# Binder design notebook: methylated-DNA–protein-cysteine methyltransferase

The target is the methylated-DNA–protein-cysteine methyltransferase of *Undibacterium luofuense*.

Target sequence: MQKFFSEFSTPVGVLTLVATERALGGVFFERHAHFQGMAKMQRADDLPVFGMLREQLTEYFAGKRSSFSVPLDLSAGTVFQQQVWRLLAEIPYGKTLSYAGLAEKLANPKAVRAVGAANGRNPFSILLPCHRVIASDGRLTGYAGGLENKAFLLKFEASNQQLFAE
Starting binder sequence: MLVKVKIKEPKVKIGKDPIIPSVVLAELEEEELPKLEEKLKEAYKIAEEIKEFLERKGFEVSFKIYVMEPSKNRVYIIVTFFIKPRKR

The predicted pose of the binder on its target:
Amino acid sequence: MQKFFSEFSTPVGVLTLVATERALGGVFFERHAHFQGMAKMQRADDLPVFGMLREQLTEYFAGKRSSFSVPLDLSAGTVFQQQVWRLLAEIPYGKTLSYAGLAEKLANPKAVRAVGAANGRNPFSILLPCHRVIASDGRLTGYAGGLENKAFLLKFEASNQQLFAE
Amino acid sequence: MLVKVKIKEPKVKIGKDPIIPSVVLAELEEEELPKLEEKLKEAYKIAEEIKEFLERKGFEVSFKIYVMEPSKNRVYIIVTFFIKPRKR
């Protein structure tokens, strides 16, 4: 299946957007652990799914959007990874969940390390909010896009206060 | 579309973690795109005024302005403020 890419400049740097014709395959930071690059992908800036994503990311960084509706293709993940990634979408904007809490939601409390690994392999940065998963003591222990970006996203979401009404 | 921003006293608690609020300063559509440079100048002026207002209230403030282009026909000018209480 042909994969396409585009790039989008945001407050957290230039994101690489990856999709097939009808669904996203990933959203990656400039420096992103586990991302293999764009080899064998065709640039397609006008792909409709990329247009939809750019609109929703713009609304997110404008403080006007808290969740995403762009179609996601999770099929690159194992069955276990897909279960973890679907649960990420349920973590509310501006809230966090511990790795142990996420394992509990899977009804598999012994799987904390495996859940952490699956969380780190999430290919849908921001849209599936792996940045909202933190250590039980509140520490930011890892993030594929780097801890600086994780801290920004967490503070941004927590601080999405209406400083100015319009 | 022209977006107007009104200044309100922020709800930043002294001694709490810094906050990073964002707001749209301008949204340019269709016929407004040639005015982007003018709108950026206005955005910087507005951001500076907000920064000065907050500094008079006892905060440390910086900001960054981002131009986001969700499509070829639309541009958003967004400011993100970095606000924390002044320690001394």

Every structure and outcome below is computed, not measured, so experiments might show different binding.

## Lys4Arg + Ile19Gly + Ile50Phe

The starting design served as the first template. Its Lys4, on strand 1, and Ile50, on helix 1, had no lasting contact with the target. Ile19, on strand 3, only grazed target Ser159. Binding of the target by the binder after these three mutations was predicted to deteriorate, and the template was kept. Arg4 and Phe50 still met nothing, Gly19 still grazed Ser159, and the unchanged Pro21 lost its contact with target Leu163. That loss may have contributed, but the contacts do not say which mutation was responsible.

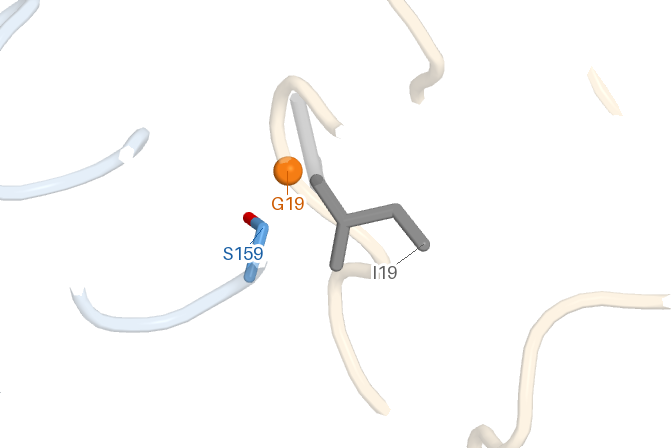
Close-up of Ile19Gly near target Ser159, with the old side chain in gray, the new one in orange and the target's residues in blue. Here and below, any dashes link polar atoms that lie close in one sampled model; the text counts only contacts that most of the models share.

## Pro21Ala + Val24Thr + Ile78Ala

In the template, Pro21 on strand 3 lay against target Leu163, while Val24 on strand 3 and Ile78 on strand 5 both covered target Ala62. If the binder took on this trio, its engagement with the target would, by prediction, be severely impaired; the template did not change. Ala21 touched Leu163 and Phe164, but Thr24 merely skimmed Ala62 and Lys64, and Ala78 reached nothing. The likely reason is lost nonpolar cover over Ala62, since threonine is more polar than valine and alanine is smaller than isoleucine.

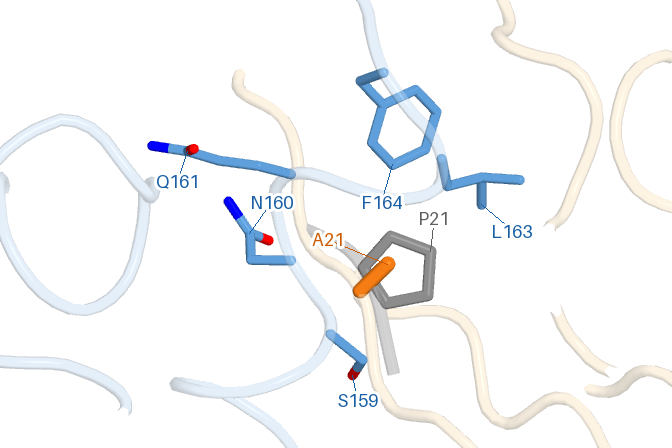
Close-up of Pro21Ala, with target residues Ser159, Asn160, Gln161, Leu163 and Phe164.

## Val24Arg + Ile78Leu

The same two neighbors of target Ala62 were changed again, this time to a long charged residue and to a nonpolar one of similar size. With both in place, the binder was predicted to underperform the template, which was retained. Leu78 rested on target Phe61 and Ala62, so its contact survived. Arg24 had only a slight touch on Ala62. A charged side chain probably suits that small nonpolar residue poorly, though the pair was not separated.

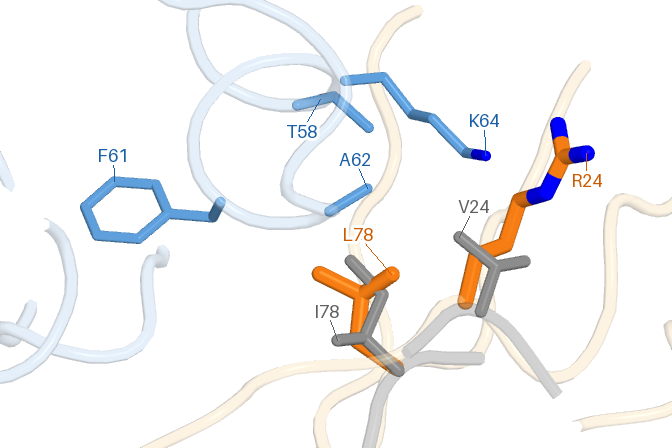
Close-up of Val24Arg and Ile78Leu, with target residues Thr58, Phe61, Ala62 and Lys64.

## Ile20Arg + Tyr66Phe + Arg74Tyr

Ile20, on strand 3, sat against target Phe152, Lys155 and Phe156, and its backbone hydrogen-bonded to Ser159. Tyr66, on strand 4, lay on target Pro11, and Arg74, in a loop, formed a salt bridge with target Glu55. Effect of the three mutations on target engagement: strongly reduced relative to the template, by prediction, so the template stood. The model could not place this candidate reliably on the target, so its new contacts cannot be read. A plausible contributor is the positive charge put at position 20, beside two phenylalanines and a lysine.

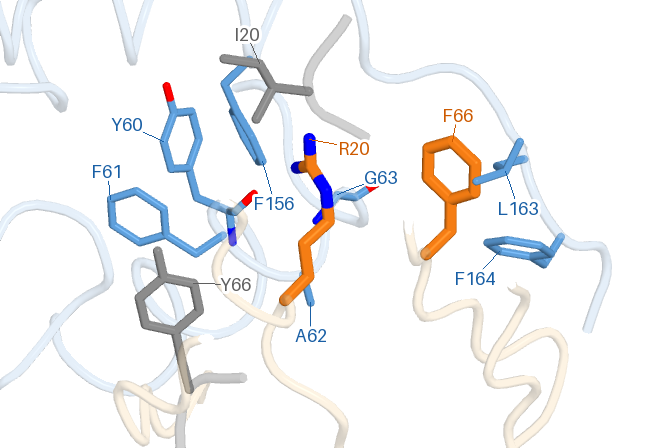
Close-up of Ile20Arg and Tyr66Phe, the candidate laid onto the template's pose, with target residues Tyr60, Phe61, Ala62, Gly63, Phe156, Leu163 and Phe164.

## Lys4Arg + Ile20Ala + Tyr76Asn

Lys4 again had no target contact to lose. Ile20 held the contacts just described, and Tyr76, on strand 5, lay against target Thr58. The predicted classification of this triple mutant was affinity-reducing, and the template was not replaced. Ala20 only brushed Ser159 and Asn160, whereas Asn76 kept its contact with Thr58. The small alanine probably left the nonpolar patch around Phe152 and Phe156 uncovered. Elsewhere, Pro70 lost its packing against target Arg54.

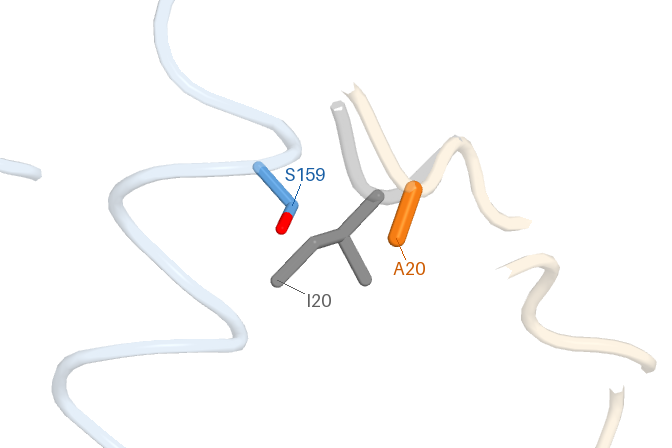
Close-up of Ile20Ala near target Ser159, with the old binder laid onto the new pose.

## Pro10Lys + Thr80Ile

Pro10, on strand 2, lay against target Leu163. Thr80, on strand 5, had no lasting contact. Should the binder carry both mutations, its affinity for the target was expected to rise, and this candidate became the new template. Lys10 gave up the contact with Leu163, while Ile80 settled against target Pro11, a sensible pairing of nonpolar groups. The unchanged Ser22 also gained a side-chain hydrogen bond to the backbone of target Phe61. The two mutations were made together, so neither can claim the gain.

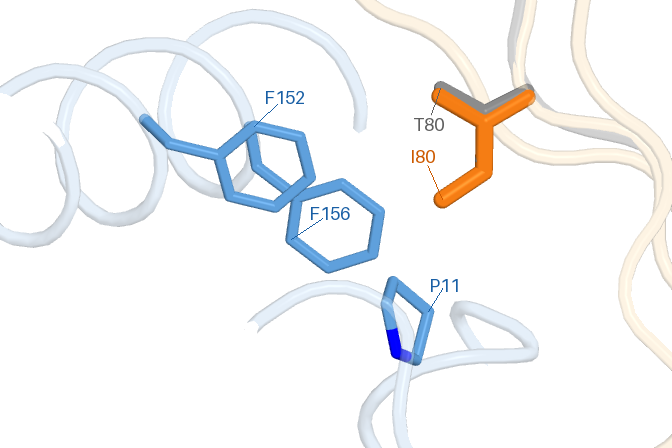
Close-up of Thr80Ile, with target residues Pro11, Phe152 and Phe156.

## Lys11Arg

Lys11, on strand 2, made only a passing contact with target Leu163. Binding of the target by the binder after this mutation was predicted to remain comparable, and the template was left as it was. Arg11 made an equally light contact, now with target Gln162, and the unchanged Phe82 lost its packing on Phe152. Swapping one positive residue for another at a lightly used position would be expected to matter little.

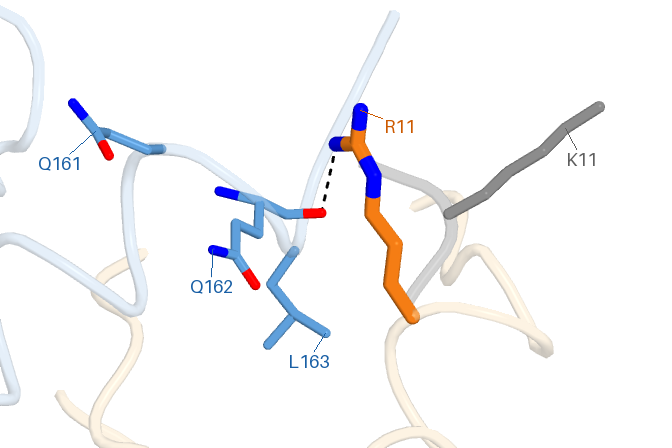
Close-up of Lys11Arg, with the old binder laid onto the new pose and target residues Gln161, Gln162 and Leu163.

## Lys10Val + Ser22Asn

In the template, Lys10 had no lasting contact. Ser22, on strand 3, was busy: its side chain hydrogen-bonded to the backbone of target Phe61 and to Asn160, its backbone also bonded to Asn160, and it rested on Phe156. If the binder took on this pair, its engagement with the target would likely be impaired, according to the prediction, and the template was kept. Val10 did cover Leu163, and Asn22 kept the bond to Phe61 while touching Ala62 and Phe156. Both hydrogen bonds to Asn160 were gone, which may explain the result.

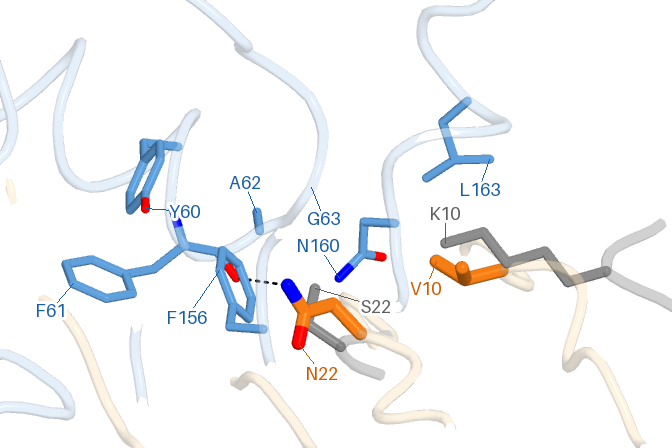
Close-up of Lys10Val and Ser22Asn, with target residues Tyr60, Phe61, Ala62, Gly63, Phe156, Asn160 and Leu163.

## Lys72Arg

Lys72, in a loop, came only lightly into contact with target Asp46, a loop residue of opposite charge. With this single mutation in place, the binder was predicted to outperform the template and took over that role. Arg72 formed a salt bridge with Asp46, the probable source of the gain. Backbone pairings also appeared between binder Lys6 and target Ala165 and between binder Lys8 and target Leu163, so the salt bridge may not be the whole story.

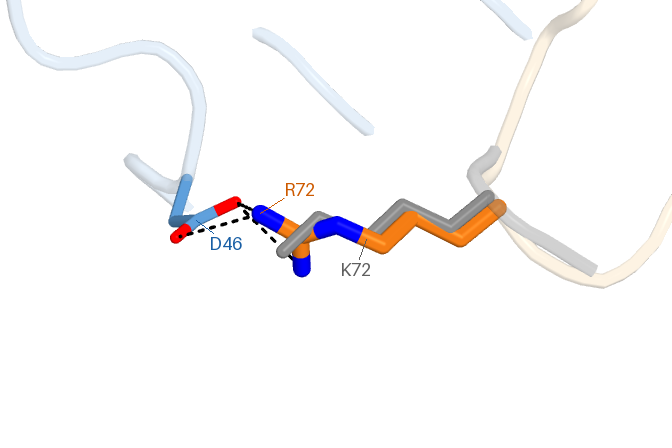
Close-up of Lys72Arg near target Asp46.

## Ile20Phe

In the current template, Ile20 lay against target Phe152 and Lys155, with its backbone bonded to Ser159. Effect of this mutation on target engagement: comparable to the template, by prediction, so no change was carried forward. Phe20 covered Phe152, Lys155 and Phe156, and its backbone bonded to Ser159 and Asn160. Against that, the backbone pairings of Lys6 and Lys8 vanished, as did the contact of Ile7 with Phe164. A large nonpolar residue was evidently still tolerated here, with gains and losses perhaps canceling.

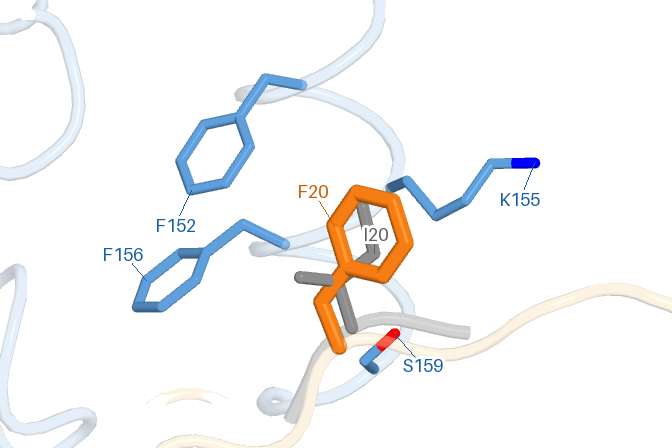
Close-up of Ile20Phe, with target residues Phe152, Lys155, Phe156 and Ser159.

## Arg74Lys

Arg74 still held its salt bridge with target Glu55, a helix residue. The predicted classification of this single mutant was affinity-reducing, and the template stayed. Although lysine keeps the positive charge, Lys74 made no lasting contact, and the salt bridge was lost. That is a likely reason for the decline, though the backbone pairings of Lys6 and Lys8 disappeared as well.

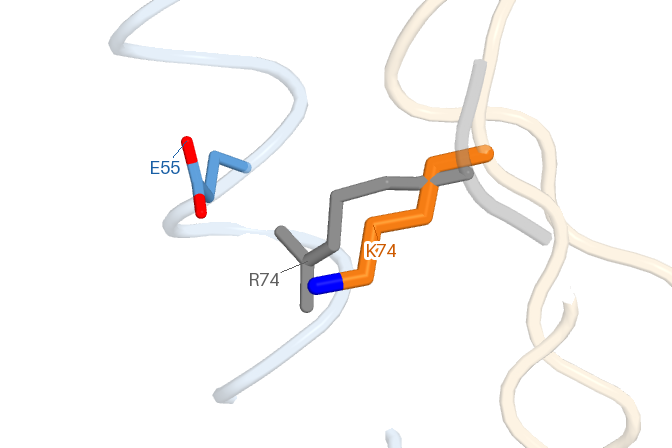
Close-up of Arg74Lys near target Glu55.

## Val12Tyr + Tyr66His + Arg74His

Val12, on strand 2, just reached target Leu163; Tyr66 lay on Pro11, and Arg74 paired with Glu55. Should the binder carry all three mutations, its affinity for the target was expected to hold steady, and the template was unchanged. Tyr12 rested firmly on Leu163 and His66 stayed on Pro11, but His74 lost the salt bridge. The larger aromatic residue at position 12 may have offset that loss; the combination cannot settle it.

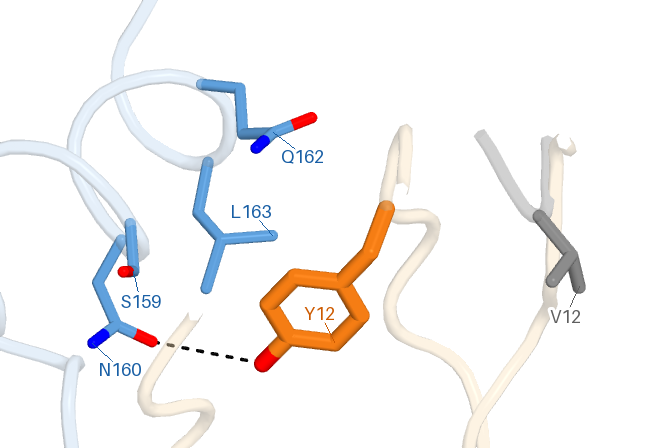
Close-up of Val12Tyr, with the old binder laid onto the new pose and target residues Ser159, Asn160, Gln162 and Leu163.

## Glu69Asp + Ile78Val + Phe82Tyr

Glu69, in a loop, lightly touched target Phe8 and Arg54. On strand 5, Ile78 covered Ala62 and Phe82 lay against Phe152. Binding of the target by the binder after these mutations was predicted to deteriorate sharply, and the template was kept. Asp69 touched only Phe8, Val78 still covered Ala62, and Tyr82 lost Phe152. Less nonpolar contact at position 82 may have contributed, but the visible losses seem modest for so large a drop.

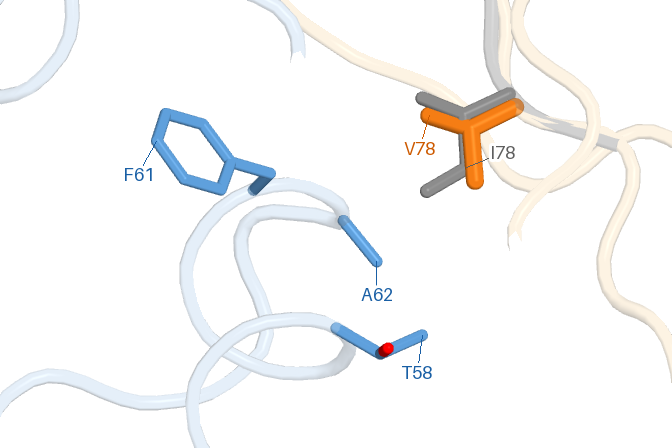
Close-up of Ile78Val, with target residues Thr58, Phe61 and Ala62.

## Pro21Leu + Met68Leu + Glu69Arg

Pro21 now lay on target Phe164. Met68, on strand 4, spread over target Phe8, Thr10, Pro11, Thr58 and Phe61, and Glu69 lightly touched Phe8 and Arg54. If the binder took on this trio, its engagement with the target would likely be enhanced, the model predicted, and the candidate became the template. Leu21 only skimmed Asn160 and Leu163, Leu68 kept Thr58 alone, and Arg69 touched the same residues as before. Lys10 gained Leu163 and Ile20 gained Phe156, but the pairings of Lys6 and Lys8 were lost. These mixed contacts do not clearly explain the gain.

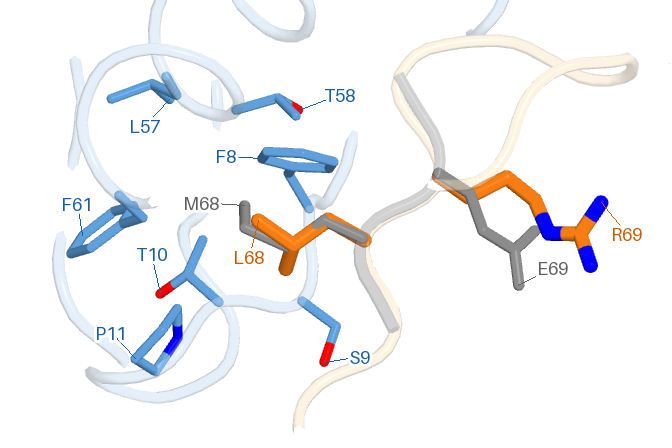
Close-up of Met68Leu and Glu69Arg, with target residues Phe8, Ser9, Thr10, Pro11, Leu57, Thr58 and Phe61.

## Ile65Val + Leu68Met + Phe82Tyr

Ile65, on strand 4, had no lasting contact; Leu68 lay on Thr58 and Phe82 on Phe152. With these mutations in place, the binder was predicted to match the template, which was retained. Val65 remained without contact, Met68 regained its broad spread from Phe8 to Phe61, and Tyr82 only grazed Phe152. The added contact at 68 may have balanced the loss at 82.

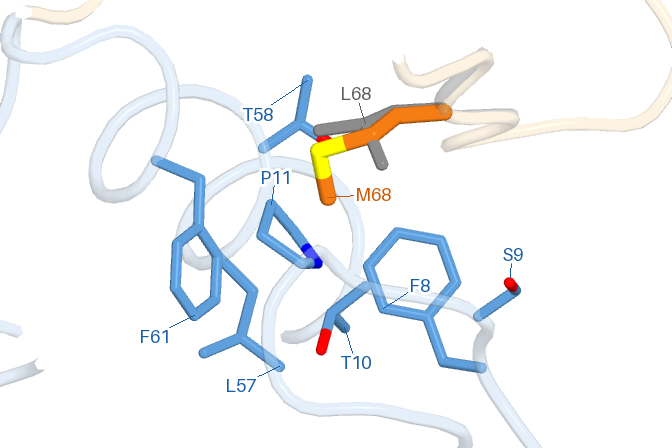
Close-up of Leu68Met, from the candidate that also carried Ile65Val and Phe82Tyr, with target residues Phe8, Ser9, Thr10, Pro11, Leu57, Thr58 and Phe61.

## Leu68Met

Here the change at position 68 was made alone, starting from Leu68 against Thr58. Effect of this mutation on target engagement: comparable to the template, by prediction, so the template stood. Met68 again covered Phe8, Thr10, Pro11, Thr58 and Phe61, while Ile78 lost its contact with Phe61. Both residues are nonpolar and of similar size, which fits an even result; the wider contact brought no predicted advantage.

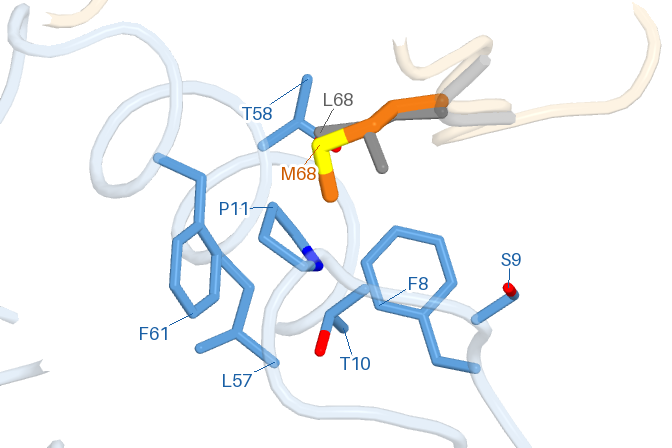
Close-up of Leu68Met as a single mutation, with target residues Phe8, Ser9, Thr10, Pro11, Leu57, Thr58 and Phe61.

## The best design

The best candidate overall was the one that introduced Pro21Leu + Met68Leu + Glu69Arg, on top of Pro10Lys, Thr80Ile and Lys72Arg. It was predicted to bind far better than the starting design.

Final binder sequence: MLVKVKIKEKKVKIGKDPIILSVVLAELEEEELPKLEEKLKEAYKIAEEIKEFLERKGFEVSFKIYVLRPSRNRVYIIVIFFIKPRKR

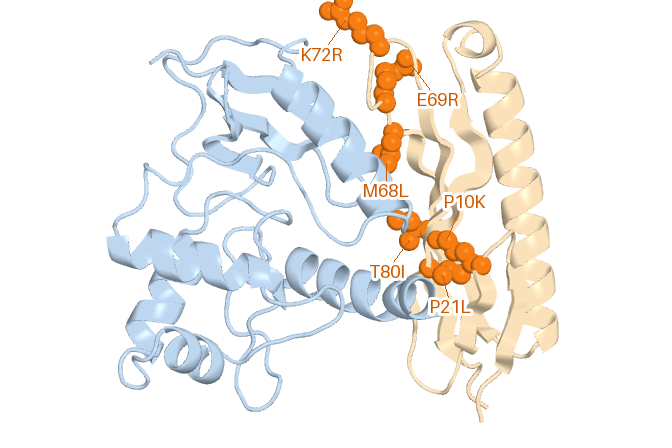
The whole final complex, with the target in pale blue, the binder in pale orange and the side chains that differ from the start as orange spheres.

## What this target wants from a binder

The predictions favor a large nonpolar residue at position 20, against target Phe152, Lys155 and Phe156: isoleucine and phenylalanine came out level, while the sets containing alanine or arginine fell. Around target Ala62, they favor keeping Val24 and Ile78, since every set that altered them declined, though neither was tested alone. Ile80 against Pro11 arrived in a successful pair and is worth keeping on that basis.

Charge matters at the loops. Arg72 opposite Asp46 has the clearest support, as a single mutation. Arg74 opposite Glu55 is favored over lysine, yet a set with histidine there held steady, so the salt bridge may be replaceable.

Ser22 is best left alone, given its hydrogen bonds to Phe61 and Asn160, although its only replacement came together with Lys10Val. Position 68 accepts leucine or methionine equally, which points to Leu21, Arg69 or their combination as the source of the last gain. The predictions advise against shrinking or charging the nonpolar center, and against judging a mutation by the breadth of its contacts alone.